# Exploring a nanobody's interface with an anti-sigma B factor antagonist

The surface this nanobody covers is a patch of helix, strand and loop where glutamates lie beside hydrophobic side chains. It belongs to the anti-sigma B factor antagonist from Rhodospirillaceae, and the sequence shown may be one domain of that protein.

Target: MILKQQDNTAVVHLSGALTHTAFGRFNDVLDHMRATGAQSYVLDLAEVPFIDSSGIGMLLMSQEVAEQRECSLTLRCVEPAVWSILEQAHVTELFVLEDGRTSEAA

Starting nanobody: QVQLVESGGGSVQAGGSLRLSCAASGTVFLIRAVGWFRQAPGKEREGVAALRVRSGKTYYADSVKGRFTVSLDNAKNTVYLQMNSLKPEDTALYYCAALFRASRRLLDPNEYQYWGQGTQVTVSA

Structure prediction before any mutation:
């Protein structure tokens, strides 16, 4: 996972499957979010091919950190398979999705 | 899913007061912030006041600061907007709105996901 900050926005480039095995690496993301002075966070999921219930839990934890810091959180570049999992779990309304997906394009 | 119902609108003369209510029902535990917005004819909807549910922190547009107070009654799942020293410029359709996600811009209507039907406030000179 690669961390970049430009101005008041911190961008985290996530990679690999977001499952329970990613928890240690994702804790480093959460600790960075708590420590930085950013006003906005972006989680880039372009290199995340899969997510399960543990991974959804990790995304929800990042939302809680953003709330505690009174900051915004955006998900971007969500792969279609991951998007479908988030939709089936009915959690898309809990996140800002910068590069939204539309079923009309399919 | 939440339903928001505003009440307390009406007509008042300049200098008067009104108290608006926004009653929330449904999955209210998901609400992170409640905002009050207004729209006058021919104008864009603008943020008036907002409240972060967990911290109780409040935010106000400069045009209403010192005159309006937003508050929350958790037991009733109701947010109030106390409007004092009303001016004709405050005439508008007032909406409450709810937000389920983390945001830094609580007075931006584009941040909000659920909206009430609105209640009319009319302030005559």
């Amino acid at each position: 996972m690669i961390l970049k900050q430009q101005d008041n926005t911190a961008v985290v480039h996530l990679s690999g499957a977001l499952t329970h095995t990613a928890f240690g690496r994702f804790n480093d993301v959460l600790d960075h979010m708590r420590a930085t002075g950013a006003q906005s966070y972006v989680l880039d999921l372009a290199e995340v091919p899969f997510i399960d219930s543990s991974g959804i839990g990790m995304l929800l934890m990042s939302q809680e950190v953003a709330e505690q810091r009174e900051c915004s959180l955006t998900l971007r570049c969500v792969e279609p398979a991951v998007w479908s999992i988030l939709e089936q779990a009915h959690v898309t309304e809990l996140f800002v999705l910068e590069d939204g997906r539309t079923s009309e394009a399919a | 899913q939440v339903q928001l119902v505003e009440s307390g609108g009406g007509s008042v003369q300049a200098g008067g007061s009104l108290r608006l209510s926004c009653a929330a029902s449904g999955t209210v535990f998901l609400i992170r912030a409640v905002g009050w917005f207004r729209q006058a004819p021919g104008k864009e909807r603008e943020g008036v006041a907002a409240l972060r549910v967990r911290s109780g922190k409040t935010y106000y547009a400069d045009s209403v600061k010192g005159r309006f107070t937003v508050s929350l009654d958790n037991a009733k799942n109701t947010v109030y907007l106390q409007m004092n020293s009303l001016k004709p410029e405050d005439t508008a359709l007032y909406y409450c709105a709810a937000l389920f996600r983390a945001s830094r811009r609580l007075l931006d209507p584009n941040e909000y996901q659920y909206w009430g039907q609105g209640t009319q406030v009319t302030v005559s000179a």

Every structure and binding outcome here comes from computation, not measurement. Residues are numbered sequentially along each chain, without an antibody numbering scheme. Each mutant makes one swap in the baseline, the best nanobody so far, and is compared with it.

## 1. F100→L

Is predicted binding weaker or stronger with F100→L? Stronger. In CDR3, leucine rests against the target's E93 and L94, just as phenylalanine did. Elsewhere, the binder's R52 gains a salt bridge to target E67, while its R101 loses touch with target F95. The smaller side chain may simply fit more comfortably. This mutant becomes the baseline.

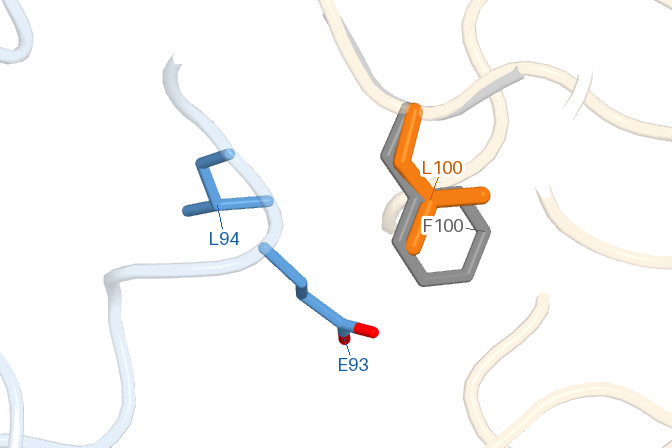
F100→L beside target E93 and L94, with the old side chain gray, the new one orange and target residues blue. Dashes in these pictures mark polar contacts in a single prediction; some don't hold up in repeat predictions, and the text doesn't count them.

## 2. R32→G

How does R32→G affect predicted binding? Negatively. This CDR1 arginine forms salt bridges with the target's E64 and E67, whereas glycine only grazes E67. Losing a positive charge beside these acids is the likely cost, so R32 stays.

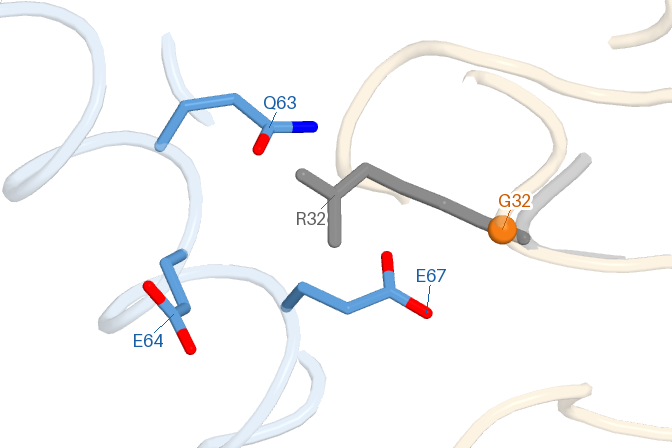
R32→G with target Q63, E64 and E67.

## 3. A102→F

Should you expect A102→F to boost binding? No, expect a steep decline. The CDR3 alanine nestles against the target's Q63, A66 and E67 and makes a backbone hydrogen bond to Q63. Phenylalanine gives up Q63 and A66, lying instead along E67, E70, C71 and S72, and the binder's R52 loses its salt bridge to E67. The ring seems too bulky for this spot, and A102 stays.

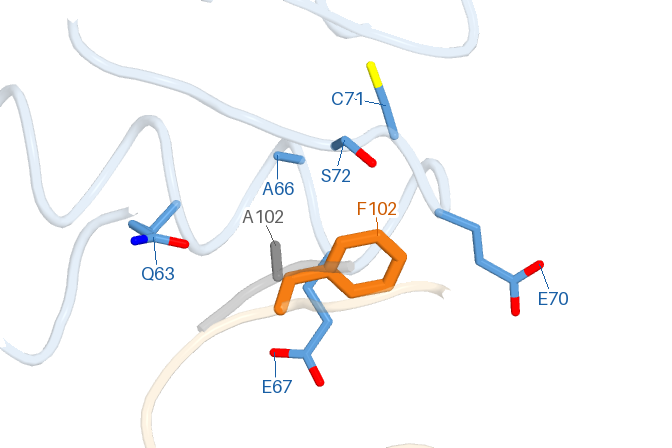
A102→F among target Q63, A66, E67, E70, C71 and S72.

## 4. R104→N

Does R104→N make modelled binding weaker or stronger? Neither. Arginine at this CDR3 position hydrogen-bonds to the target's Q39 and leans on Q39 and C71. Asparagine still touches C71 and bonds to the backbone of Q39, which suggests that the charge is dispensable. With nothing gained, the baseline keeps R104.

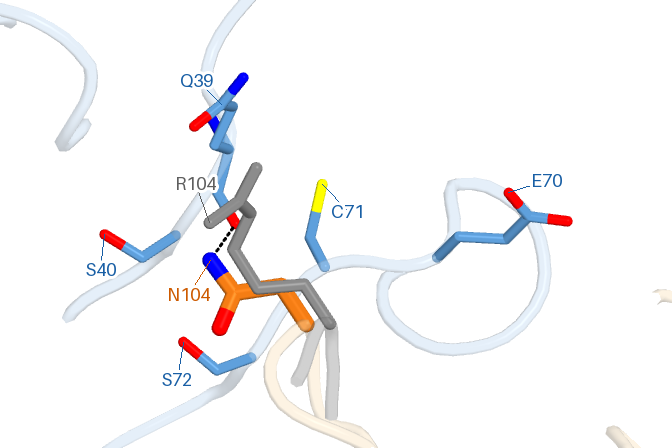
R104→N near target Q39, C71 and S72.

## 5. R54→G

What is the predicted effect of R54→G on binding? Strongly negative. The CDR2 arginine pairs with the target's E64, and with glycine in its place the nanobody can no longer be positioned reliably on the target. That salt bridge appears to be an anchor, and R54 stays.

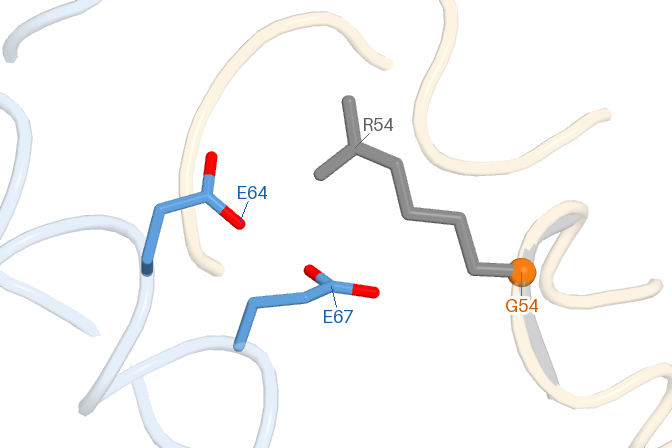
R54→G laid onto the baseline's pose, with target E64 and E67.

## 6. Y114→H

Is Y114→H likely to improve binding? No, expect a decline. Histidine preserves the hydrogen bond that this CDR3 tyrosine makes to the target's E93, but the neighboring binder residue Q113 loses its bond to the E93 backbone. The shorter side chain may hold this end of the loop less well. The baseline keeps Y114.

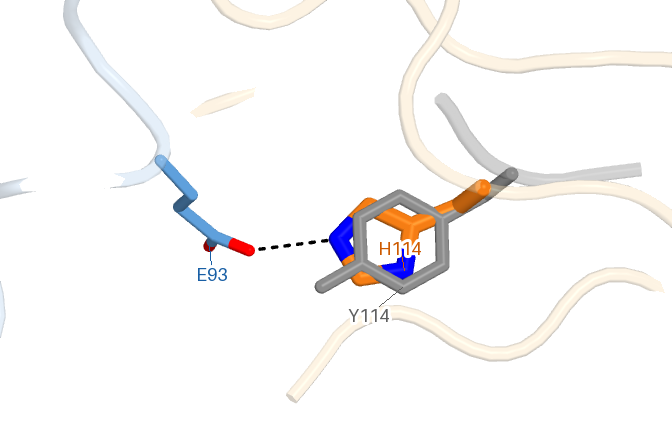
Y114→H next to target E93.

## 7. R104→Q

Is the binder with R104→Q predicted to be weaker or stronger? Weaker. Glutamine loses arginine's hydrogen bond to the target's Q39 and only brushes Q39, S40, E70, C71 and S72. Asparagine is also uncharged and did no harm, so a looser fit is a likelier explanation than the missing charge. The swap is dropped.

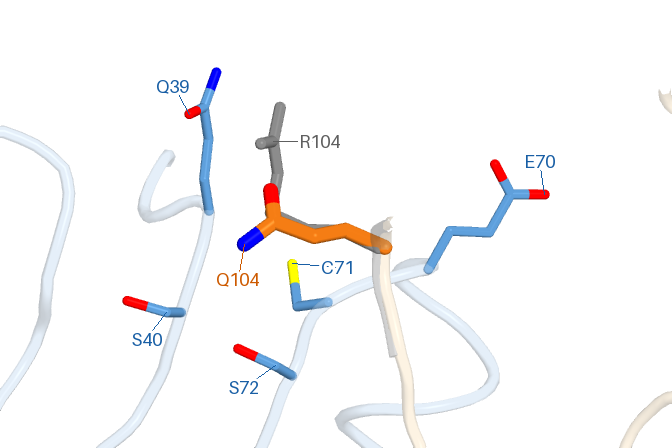
R104→Q with target Q39, S40, E70, C71 and S72.

## 8. A102→P

What effect does A102→P have on computed binding? A positive one. Proline stays against the target's Q63 and A66, though it gives up alanine's contact with E67 and backbone bond to Q63. The binder's R101 gains a hydrogen bond to the backbone of target E93 and touches F95, while its R104 and Q113 lose hydrogen bonds.

These exchanges do not clearly explain the gain. Proline is compact and restricts the backbone, so it may steady CDR3 without the crowding suspected for phenylalanine. P102 joins L100 in the baseline.

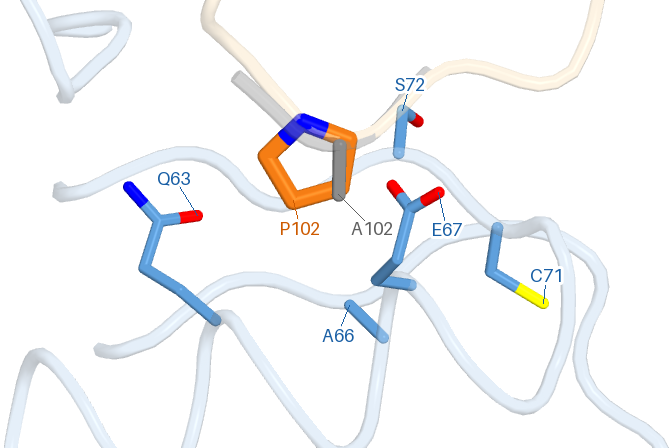
A102→P beside target Q63, A66 and E67.

## 9. L30→S

Would you expect a boost in binding from L30→S? No, a sharp drop is predicted. The CDR1 leucine lies against the target's L94, and serine makes no lasting contact. A small polar group probably cannot replace the hydrophobic cover that one leucine gives another. L30 stays.

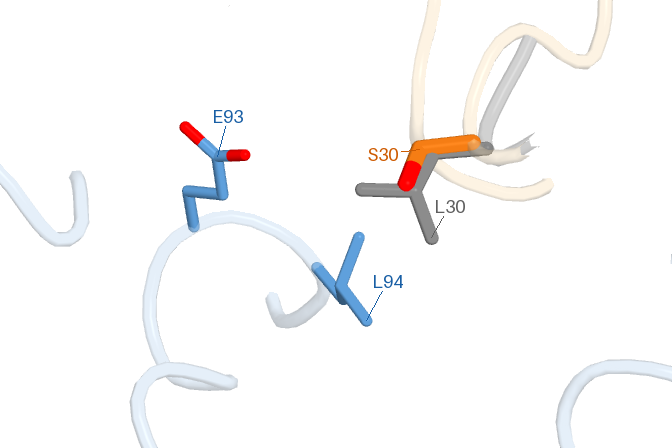
L30→S near target E93 and L94.

## 10. R101→Y

Weaker or stronger: what is the prediction for R101→Y? Weaker. Like the CDR3 arginine, tyrosine bonds to the backbone of the target's E93 and touches L94, F95 and V96. Nearby, however, the binder's L100 loses contact with E93 and L94, and its Y114 loses the bond to E93. The stiff ring may unsettle its neighbors, a cost apparently not repaid by a new hydrogen bond from binder Y59 to target E70. R101 stays.

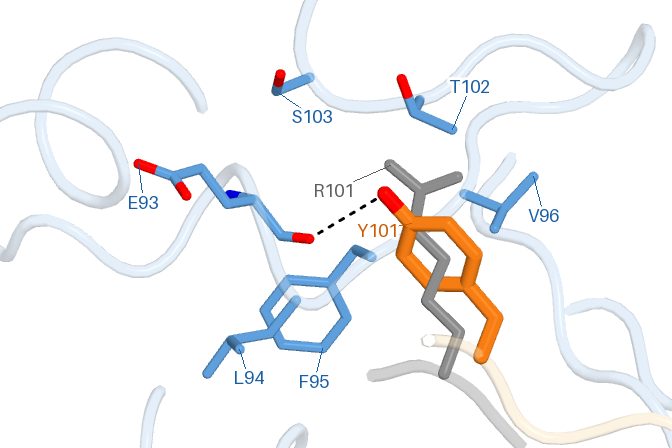
R101→Y along target E93, L94, F95 and V96.

## 11. Y114→T

How does Y114→T affect predicted binding? Very negatively. Tyrosine both lies against and hydrogen-bonds to the target's E93. Threonine also has a hydroxyl but is probably too short to deliver it, and keeps no regular contact. The binder's L100 slips off target L94 as well. The swap is dropped.

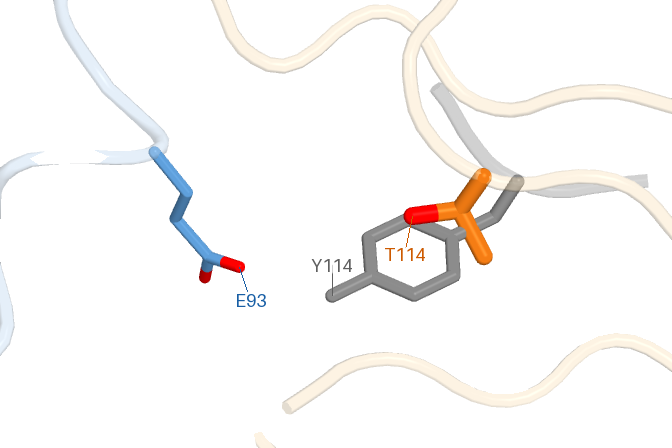
Y114→T with target E93.

## 12. R52→K

Should you expect R52→K to strengthen binding? No, expect it to weaken. Lysine keeps this CDR2 residue's salt bridges to the target's E67 and E70 but loses arginine's close fit against E70. Charge alone seems insufficient, and arginine's broad, flat tip may matter too. The baseline keeps R52.

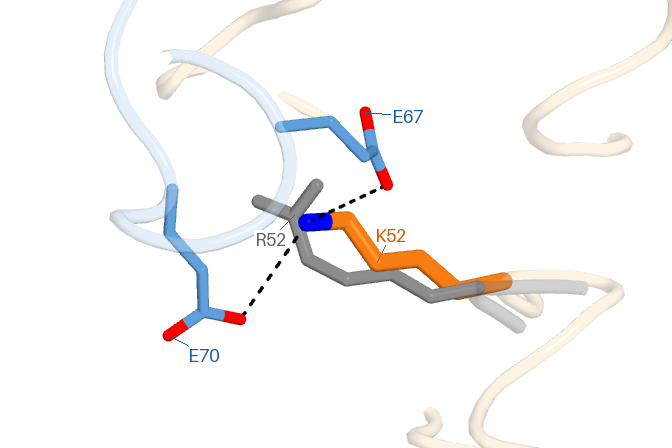
R52→K beside target E67 and E70.

## 13. R32→D

Does modelled binding come out weaker or stronger with R32→D? Much weaker. Aspartate puts a negative charge where arginine paired with the target's E64 and E67, and no dependable bound arrangement emerges. Glycine only removed the attraction, whereas aspartate probably adds repulsion. R32 remains.

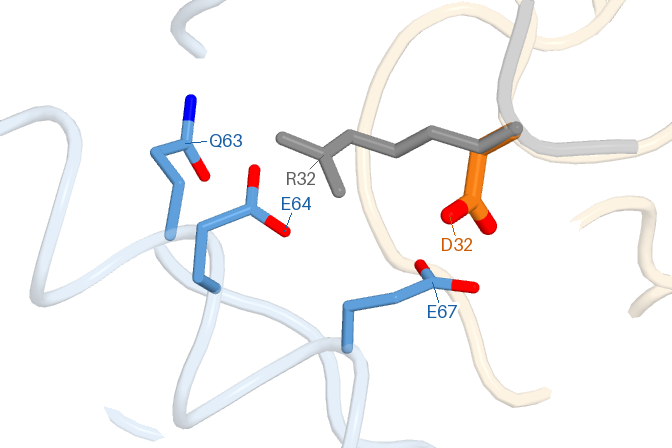
R32→D laid onto the baseline's pose, with target Q63, E64 and E67.

## 14. Y114→M

What is the expected effect of Y114→M on binding? Strongly negative. Methionine is fairly long, but it cannot donate tyrosine's hydrogen bond to the target's E93 and finds no stable contact. The binder's L100 also loses touch with E93. Hydrophobic bulk appears to be a poor substitute here, so Y114 stays.

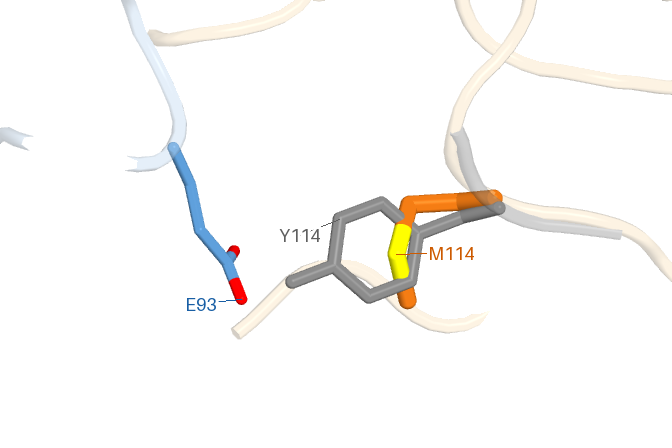
Y114→M near target E93.

## 15. R104→P

Should you expect R104→P to boost binding? Yes, a boost is likely. In this baseline, arginine lies against the target's Q39 and C71 without a hydrogen bond. Proline leaves Q39 and settles against C71 and S72, while the binder's P102 gains contact with target E67. Its ring may fix the loop in a shape that suits the surface. The baseline now carries L100, P102 and P104.

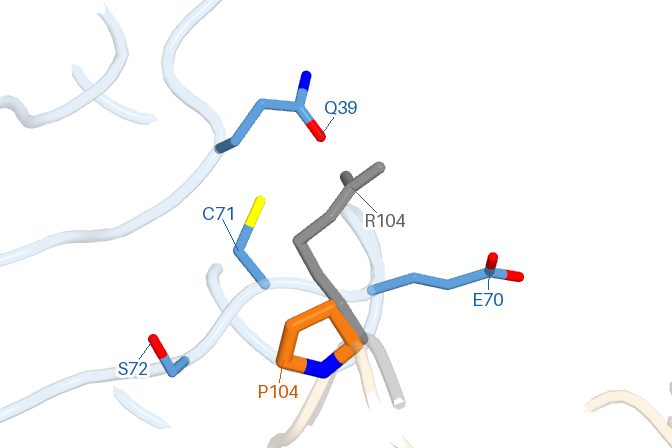
R104→P with target Q39, C71 and S72.

## 16. L100→F

Is predicted binding weaker or stronger with L100→F? Weaker. Both side chains touch the target's E93 and L94, so the contacts do not explain the difference. Still, the result agrees with the first mutant: leucine is favored with or without the prolines, and it stays.

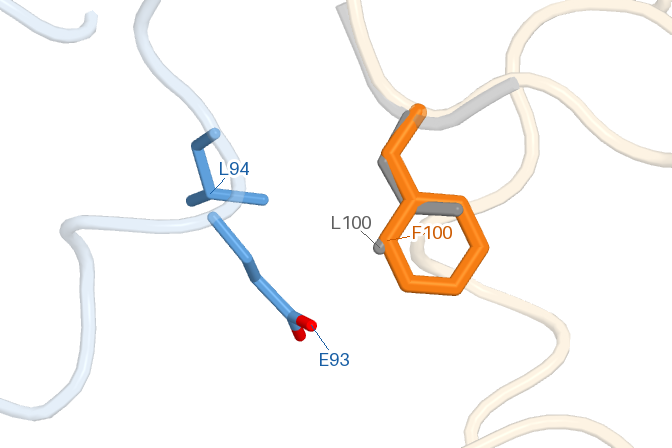
L100→F against target E93 and L94.

## 17. R54→D

What does R54→D do to computed binding? It harms it greatly. Aspartate cannot make arginine's salt bridge with the target's E64, and the nanobody's placement becomes uncertain. Repulsion may contribute, but glycine had a similar result, so losing arginine could be reason enough. R54 remains.

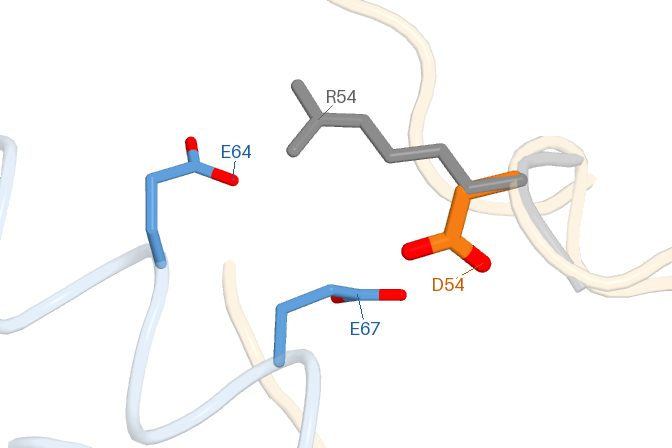
R54→D laid onto the baseline's pose, with target E64 and E67.

## 18. P104→V

Can you expect better binding from P104→V? No, expect a large decline. Valine keeps proline's contact with the target's C71 but loses S72, and the binder's P102 comes away from target E67. The two side chains are similar in size, which points to proline's hold on the backbone as the useful feature. P104 stays.

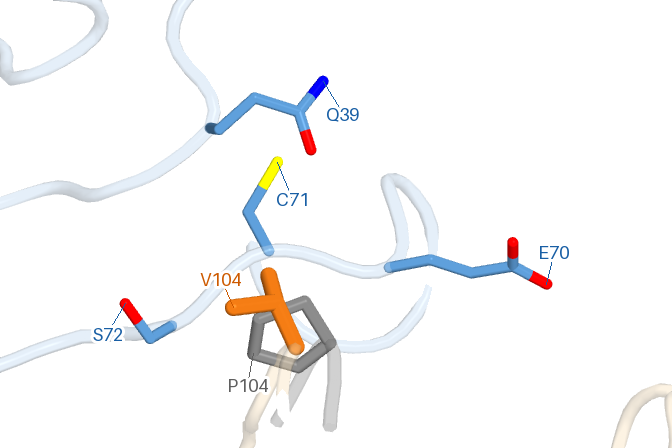
P104→V near target C71 and S72.

## 19. Y114→N

Is the binder with Y114→N predicted to be weaker or stronger? Weaker. Asparagine can donate hydrogen bonds but probably lacks tyrosine's reach. It keeps no consistent contact with the target's E93, and the binder's L100 loses target L94. The contacts do not show why this costs less than threonine or methionine did. Y114 stays.

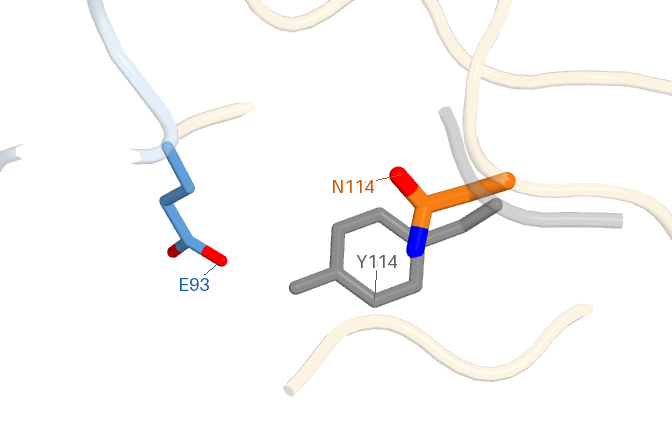
Y114→N beside target E93.

## What this target asks of a binder

The best design is mutant 15, which combines F100→L, A102→P and R104→P. It is predicted to bind far better than the starting nanobody, and its interface is modelled with confidence.

Final nanobody: QVQLVESGGGSVQAGGSLRLSCAASGTVFLIRAVGWFRQAPGKEREGVAALRVRSGKTYYADSVKGRFTVSLDNAKNTVYLQMNSLKPEDTALYYCAALLRPSPRLLDPNEYQYWGQGTQVTVSA

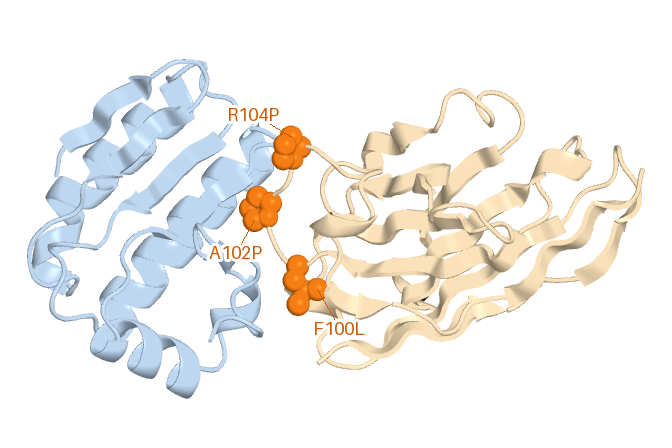
The whole final complex, with the target pale blue, the binder pale orange and the side chains that differ from the start as orange spheres.

The predictions favor positive charge facing the target's glutamates. The binder's R32 pairs with E64 and E67, R54 with E64, and R52 with E67 and E70. Its K57 also pairs with E70, though no mutant tests that position. Glycine or aspartate at 32 or 54 is best avoided, and even lysine falls short of arginine at 52.

Around the target's E93 and L94, the predictions favor leucine at binder positions 30 and 100, arginine at 101, and tyrosine at 114, which offers both a ring and a hydrogen bond to E93. They disfavor serine at 30, aromatic rings at 100 and 101, and every replacement tried at 114.

In the middle of CDR3, they favor compact, rigid residues: the binder's P102 against target Q63, A66 and E67, and its P104 against target C71 and S72. Phenylalanine at 102 and glutamine or valine at 104 are the choices to avoid there.